Q: How can a small protein grip a surface where greasy side chains lie among polar groups that would otherwise bond with water? That is the problem posed by this site on the molybdenum-pterin-binding protein from Campylobacter.

The target sequence is: MIRARINEILQKDGIHSVGFIAGGIKLRGVFLQLSSELKVGSEVYVGFKSTDVLLSREALSGVSSENEIHGKIMSLSLGEILCTLRFEGKISFDVLISAHSAQELALREGDEVFAYISATAIYIEKYDND

The starting minibinder, 66 residues long, is: MTLPEEFVRVFREEGEEAAKEFLREWMRQNPGYNFAQALRHYREIKARFGDKYAKLLGLVVSYPSQ

Here is the predicted structure of the unmutated complex.
């Protein structure tokens, strides 16, 4: 779970585009509904599937996957078909990719990489309502 | 019967909490369910059955652990 603070809410036709600050970086998520309790300044926990993370050895430009995080592969477990790894940066999370892609990219522990997550892949895990 | 129709039926016959649990279980059984499919269902439910049912689907999809 990633702790985040809402810093922007845009709404059109029932669909919400929400800006967050997490670990000092900006993230964006898109939601079909937002709880009426949530507003700018609200603190939430956000998440995304480990399978929804795109990794690149270089920064990408001109891509629609708008959440970019620069970080390091801290651990990597290469199986026959699947590869799991721990990404650590301003925010940290697990990644699951195919073993073939991990081998094609020659990913190793200690490598610096860029992670991309689509705004449509973000979900809200929970929110505090003190 | 489609997911939109079944979701609304459960809501009408068994109530809001039952509909939430139905959708959560359906999503567990269908891990490929994505934003594009959910948006299509949201819009269909809103148009055919009304705002309250669409809002509930949107909440469950946006807050899957609540």
């Amino acid at each position: 779970m990633i702790r985040a603070r809402i810093n922007e809410i845009l709404q059109k036709d029932g669909i919400h585009s929400v800006g967050f600050i997490a670990g000092g970086i900006k993230l964006r998520g898109v939601f079909l509904q937002l709880s009426s309790e949530l507003k700018v300044g609200s603190e939430v926990y956000v998440g995304f599937k480990s399978t929804d993370v795109l990794l690149s050895r270089e920064a990408l430009s001109g891509v629609s996957s708008e959440n970019e995080i620069h970080g390091k592969i801290m651990s990597l477990s290469l199986g026959e078909i699947l590869c799991t790894l721990r990404f650590e940066g301003k925010i940290s999370f697990d990644v699951l990719i195919s073993a073939h892609s991990a081998q094609e990219l020659a990913l190793r522990e200690g490598d610096e990489v860029f992670a991309y997550i689509s705004a449509t892949a973000i979900y809200i895990e929970k929110y505090d309502n003190d | 019967m489609t997911l939109p129709e079944e979701f609304v039926r459960v809501f009408r016959e068994e109530g809001e909490e039952a509909a939430k649990e139905f959708l959560r279980e359906w999503m567990r059984q269908n891990p490929g369910y994505n934003f594009a499919q959910a948006l299509r269902h949201y819009r269909e439910i809103k148009a055919r059955f009304g705002d309250k049912y669409a809002k509930l689907l949107g909440l469950v999809v946006s807050y899957p652990s609540q």

A: None of these binders has been made or tested, so every structure and binding effect is a prediction. Each design is compared with the parent, meaning the best design so far, and all substitutions are in the binder.

Q: The starting design has no reliable placement on the target, so Val61, in its fourth helix, has no contacts to go by. Is V61Y worth making?

A: Not for binding here; no change is expected. The placement stays uncertain, and the starting design remains the parent.

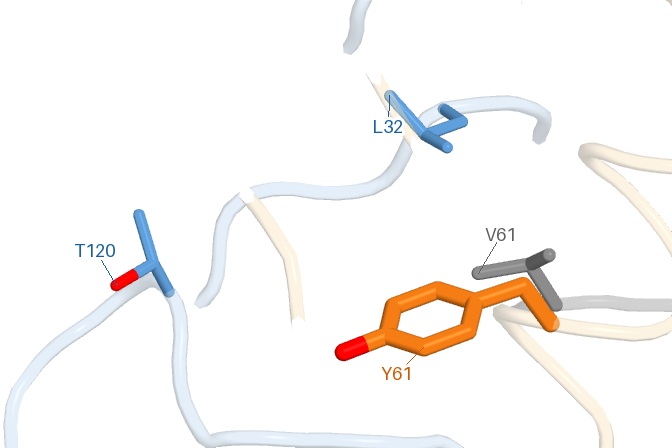
V61Y, with the old side chain in gray, the new one in orange, and target Leu32 and Thr120 in blue. Throughout, dashed lines are the polar contacts of just the one model drawn; some don't hold up in repeat predictions, and the text doesn't count them.

Q: Tyr42, in the third helix, likewise has no assignable contacts. Should Y42K bind worse than the parent?

A: No, it is predicted to bind better, and it becomes the parent. The binder now takes a definite position, with Lys42 hydrogen-bonding to the backbone of target Gly14 and Leu32. A flexible side chain ending in an ammonium group probably suits these exposed carbonyls.

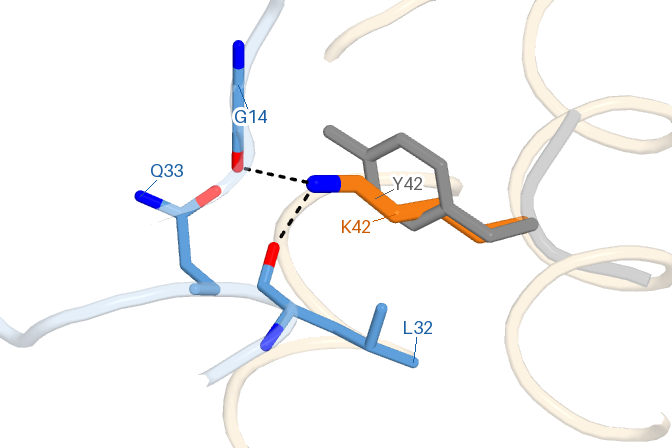
Y42K beside target Gly14, Leu32 and Gln33.

Q: Tyr63, in the binder's tail, lies against target Leu34, Ser35, Leu38, Ile124 and Tyr127, and hydrogen-bonds to the Ser35 backbone. Is the Y63M design a better binder?

A: Yes, it is predicted to be far better, and Met63 is carried forward. It touches the same residues except Tyr127. The bond to Ser35 goes, as does one from binder Ser62 to the target's Gln33 backbone. Methionine may fit this largely nonpolar patch more easily than a bulky, rigid ring.

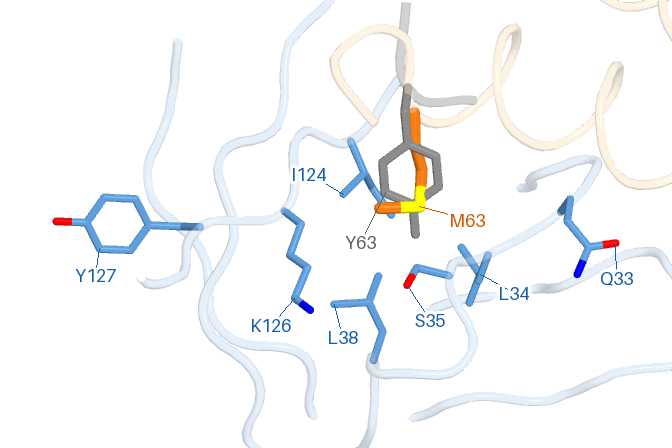
Y63M among target Leu34, Ser35, Leu38, Ile124 and Tyr127.

Q: Binder Phe35 rests on target Val30, Leu32 and Thr120, and Ala38, also in the third helix, grazes Leu32. Lys55, in the fourth helix, meets target Gln33. Is binding better with F35I, A38R and K55L?

A: No, it is predicted to be far worse, and the binder no longer has a credible placement. Losing the ring or crowding target Leu32 with arginine could be responsible, but the substitutions cannot be separated.

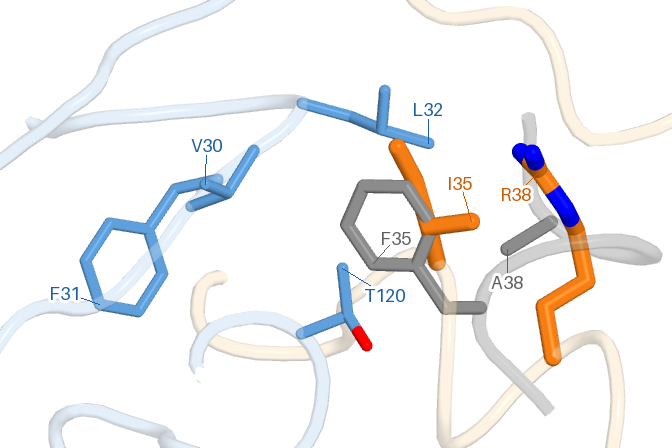
F35I and A38R near target Val30, Phe31, Leu32 and Thr120.

Q: The backbone of binder loop residue Pro31 bonds to target Lys49, and Lys42 reaches the target backbone at Gly14 and Leu32. Ser62, ending the fourth helix, touches target Phe31, bonds to the Leu32 backbone and pairs backbone to backbone with Ile124. Suppose P31E, K42V and S62R were present. Would the binder be poorer?

A: Yes, much poorer in the prediction, with no dependable position. Valine cannot make lysine's side-chain bonds, and arginine may not fit where serine does, though no single substitution can be blamed.

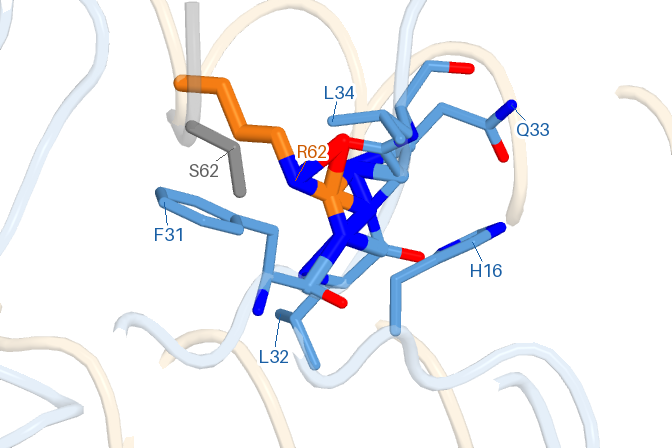
S62R beside target Phe31, Leu32, Gln33 and Leu34.

Q: Gly58, in the fourth helix, only brushes target Leu32 and Gln33. What does G58F do to binding?

A: It severely impairs predicted binding, and the placement becomes uncertain. The helix probably passes too close to the target here to leave room for a ring.

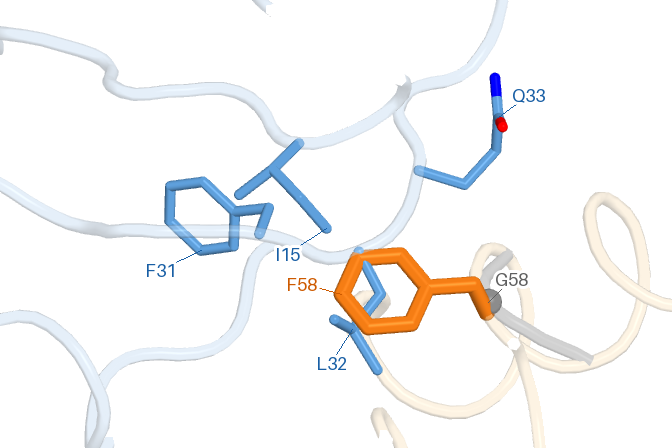
G58F laid onto the parent's pose, near target Ile15, Phe31, Leu32 and Gln33.

Q: Binder Phe35 covers target Val30, Leu32 and Thr120. Is F35N worthwhile on its own?

A: Probably not; binding is predicted to fall steeply. Asn35 bonds to the Thr120 backbone, and binder Pro64 and Ser65 gain contacts with target Glu125, while binder Val61 leaves Leu32. The new contacts apparently cannot repay the loss of buried nonpolar surface.

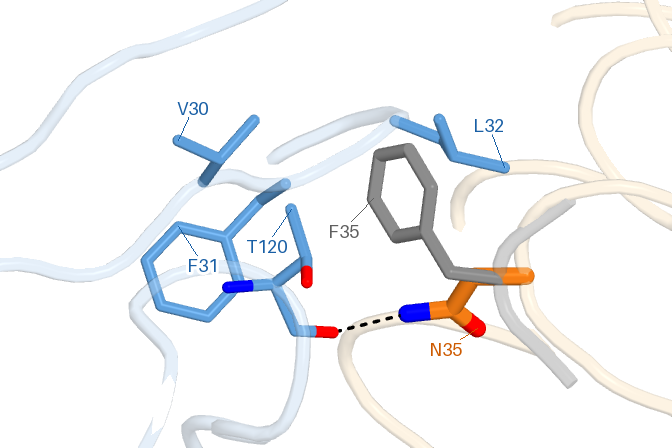
F35N facing target Val30, Phe31, Leu32 and Thr120.

Q: Trp26, in the second helix, has no lasting target contact. In the tail, Met63 meets target Leu34, Ser35, Leu38 and Ile124, and Gln66 skims target Lys126. Should a design with W26F, M63N and Q66F bind worse?

A: Yes, it is expected to be worse than the parent. Phe26 stays off the interface, Asn63 only grazes target Ile124, and Phe66 brushes target Glu125. Lost packing at position 63 might contribute, but so might either other substitution.

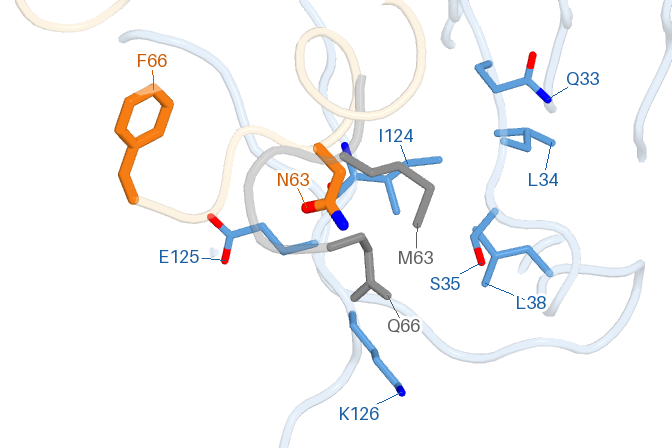
M63N and Q66F near target Leu34, Ser35, Leu38, Ile124, Glu125 and Lys126.

Q: Glu25 in the second helix and Leu57 in the fourth make no regular target contact, while binder Val61 now touches target Leu32. Do E25N, L57F and V61Y make a better binder?

A: Yes, the predictions favor this design, and it becomes the parent. Asn25 and Phe57 stay off the target, Tyr61 lies against Leu32, and binder Phe35 gains contact with target Phe31. Tyrosine may cover Leu32 better now that the binder is seated. However, V61Y alone makes no predicted difference in the starting design, and the other two could act through the fold, so the credit belongs to the set.

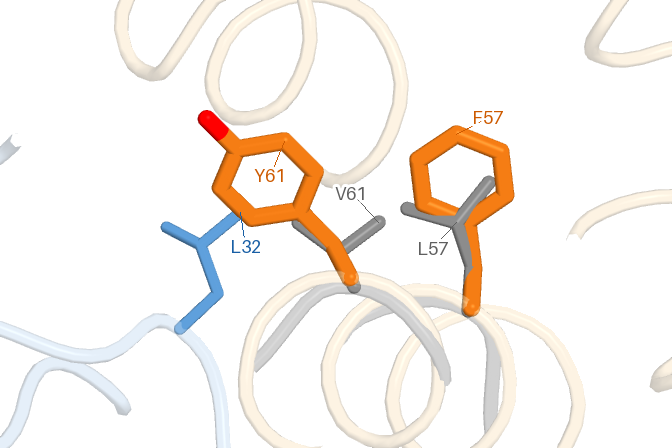
V61Y and L57F with target Leu32.

Q: Binder Lys55 touches target Gln33, Ser62 engages target Phe31, Leu32 and Ile124, and Ser65, in the tail, touches and hydrogen-bonds to target Glu125. Does binding improve with K55H, S62N and S65H?

A: No, it is computed to be far worse. Binder His55, Asn62 and Lys42 all gain bonds to target Gln33, and binder Gln66 reaches target Lys49. But His65 lets go of Glu125, and binder Pro31, Phe35 and Met63 lose target Lys49, Thr120 and Leu34, respectively. Together the substitutions seem to shift the binder at a cost the new bonds cannot cover.

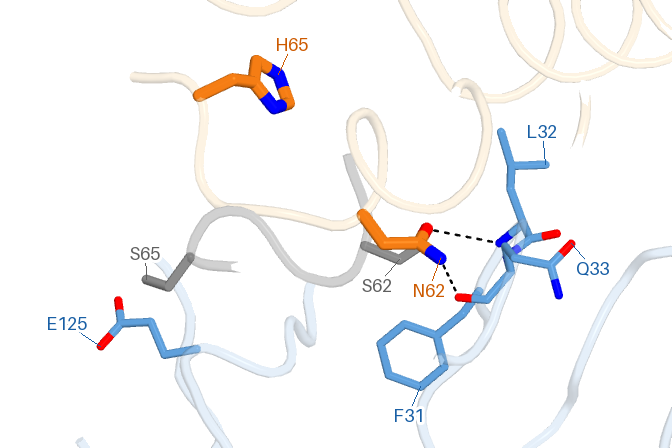
S62N and S65H with target Phe31, Leu32, Gln33 and Glu125.

Q: Thr2, in the binder's opening loop, has no persistent target contact. Would T2S make a poorer binder?

A: No, it is predicted to be about as good. Ser2 is also off the interface, which probably explains why. The parent keeps threonine.

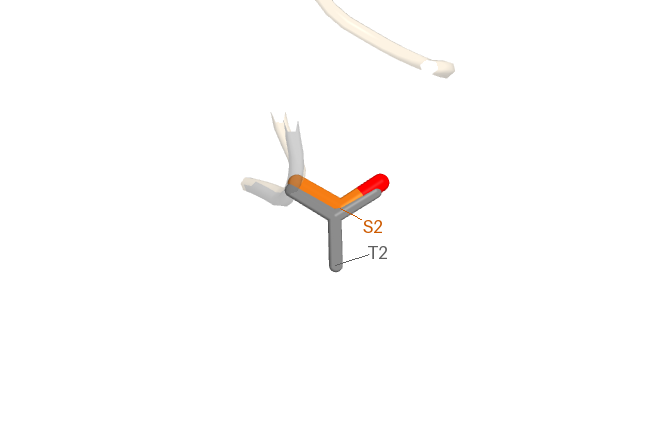
T2S, with no target residue close enough to draw.

Q: Lys52, in the fourth helix, also lacks a stable partner on the target. How does K52E affect binding?

A: Essentially no effect is predicted, so it is not carried forward. Glu52 finds no partner either, although binder Ser65 loses its bond to target Glu125. That bond appears dispensable.

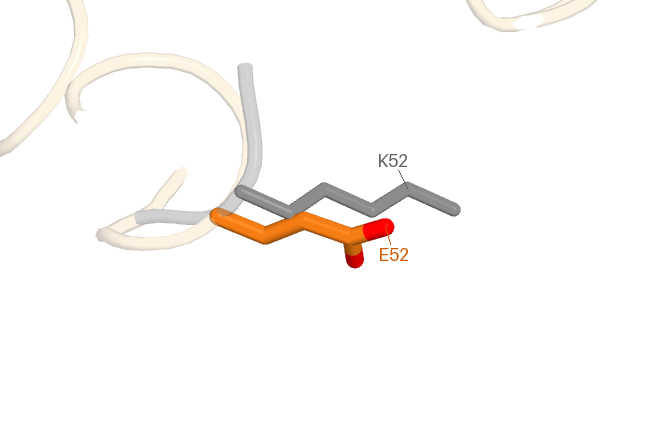
K52E, with no target residue within drawing range.

Q: In this parent, Met63 nestles among target Leu34, Ser35, Leu38, Ile124 and Tyr127. Is M63E worth trying?

A: Probably not; a large drop in binding is predicted. Glu63 bonds to Ser35 and keeps its packing only with Ile124, while binder Ser65 loses its bond to target Glu125. Taking a carboxylate out of water and setting it beside nonpolar side chains is probably costly.

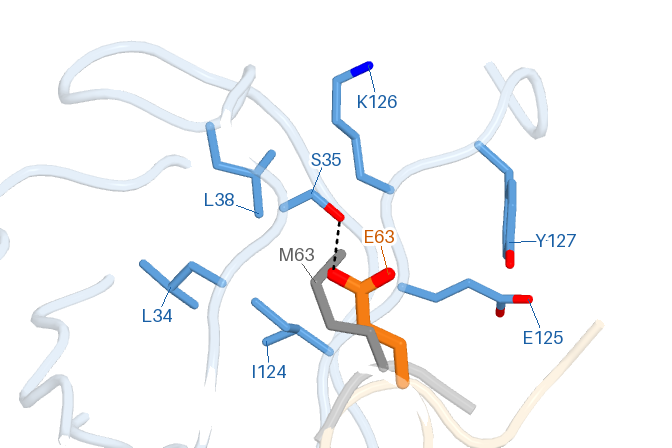
M63E among target Leu34, Ser35, Leu38, Ile124 and Tyr127.

Q: Binder Phe35 now sits against target Val30, Phe31, Leu32 and Thr120. Should F35W bind worse than the parent?

A: Yes, far worse by prediction. Trp35 reaches target Ile15 and bonds to the Val30 backbone, but gives up Phe31, and binder Ser65 again loses its bond to Glu125. The contacts alone do not explain so large a fall; the bigger ring may distort the fit.

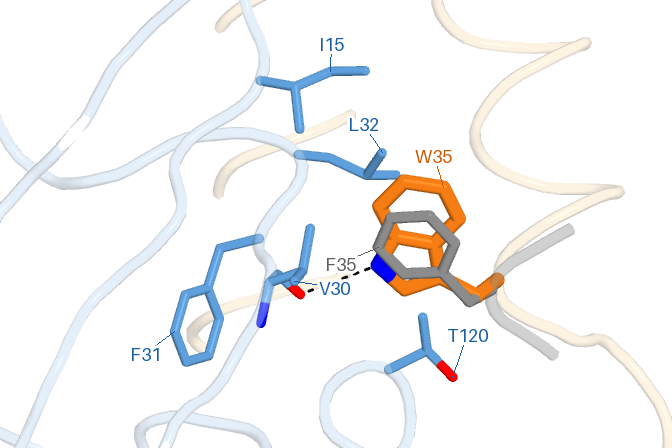
F35W against target Ile15, Val30, Phe31, Leu32 and Thr120.

Q: Back at binder Met63, on the patch around target Leu34, Leu38 and Ile124, is the M63S design a better binder?

A: No, the two are predicted to be on par, and methionine stays. Ser63 gives up the packing but bonds to the Ile124 backbone, while the backbones of binder Ser65 and Gln66 gain bonds to target Glu125. These may compensate, suggesting that a small neutral residue lets the tail attach another way.

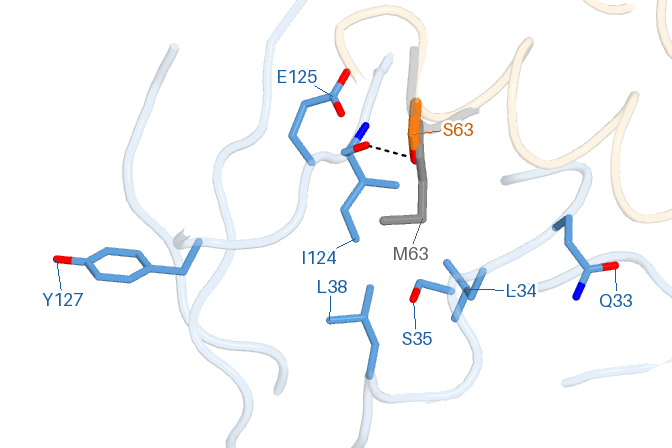
M63S near target Leu34, Leu38, Ile124, Glu125 and Tyr127.

Q: Binder Tyr61 leans on target Leu32. Is binding better with Y61N?

A: No, it is modelled as much worse. Asn61 still touches Leu32, and binder Ser62 gains a bond to the target's Gln33 backbone, but binder Phe35 loses target Phe31. A small polar amide probably covers leucine poorly.

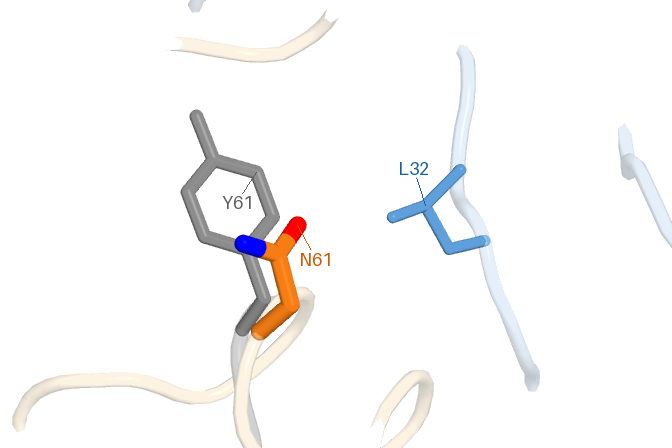
Y61N beside target Leu32.

Q: Binder Lys42 donates hydrogen bonds to the backbone of target Gly14 and Leu32. With K42L, would the binder be poorer?

A: Yes, weaker binding is predicted. Leu42 touches Leu32 but cannot form those bonds, and binder Phe35 and Lys55 lose target Phe31 and Gln33, respectively. This supports the idea that lysine's bonds help position the binder.

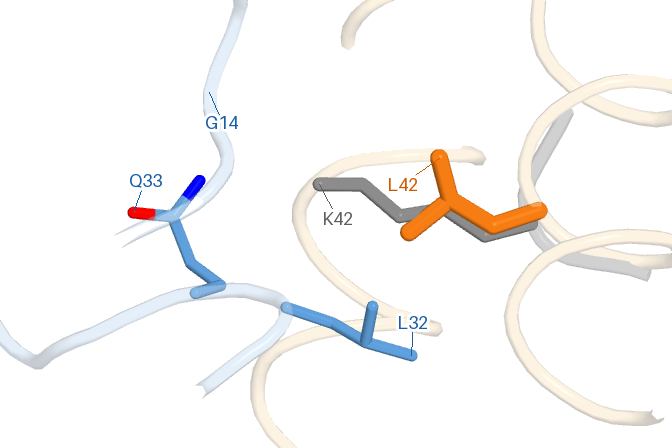
K42L near target Gly14, Leu32 and Gln33.

Q: Pro64, in the binder's tail, rests against target Tyr123. What about P64Y and binding?

A: It greatly impairs predicted binding. Tyr64 leaves Tyr123 and only skims target Ile124. Binder Phe35 also loses target Phe31, and Ser65 its bond to target Glu125. Proline's compact ring may both suit the aromatic surface and hold the tail in shape.

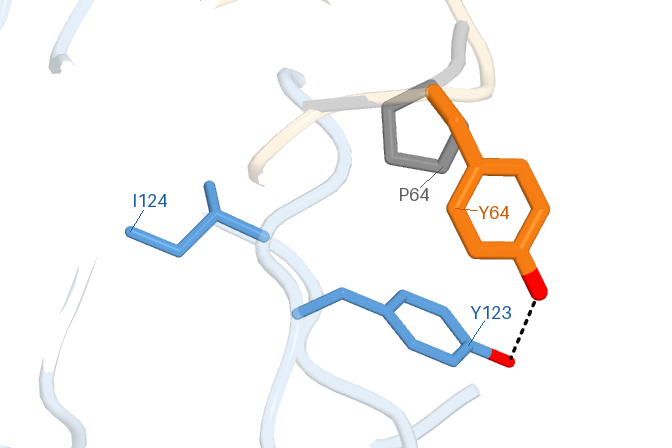
P64Y beside target Tyr123 and Ile124.

Q: Which design comes out best overall?

A: The one carrying E25N, Y42K, L57F, V61Y and Y63M. It is predicted to bind far better than the start, with a confidently modelled interface.

Its sequence is: MTLPEEFVRVFREEGEEAAKEFLRNWMRQNPGYNFAQALRHKREIKARFGDKYAKLFGLVYSMPSQ

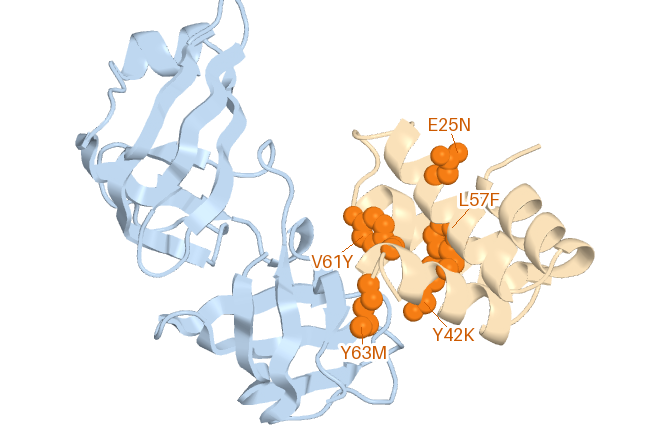
The whole final complex, with the target pale blue, the binder pale orange, and side chains that differ from the start as orange spheres.

Q: What does this target want from a binder?

A: The predictions favor nonpolar cover around target Val30, Phe31 and Leu32, together with hydrogen bonds to exposed backbone. Binder Phe35 supplies cover and is strongly preferred to asparagine or tryptophan, with Leu39 and Tyr61 also lying against target Leu32. Binder Lys42 and Ser62 supply bonds to the backbone, although Ser62 is never varied alone. The backbones of binder Pro31 and Tyr33 hold target Lys49, while binder Lys55 and Leu59 meet target Gln33.

In the tail, the predictions favor flexible methionine or small neutral serine at position 63, followed by proline against target Tyr123. They argue against tyrosine or glutamate at 63, tyrosine at 64, a bulky ring in place of Gly58, asparagine at 61 and leucine at 42. Extra hydrogen bonds are no guarantee, since several designs gain them while disturbing the packing and are predicted to bind far worse.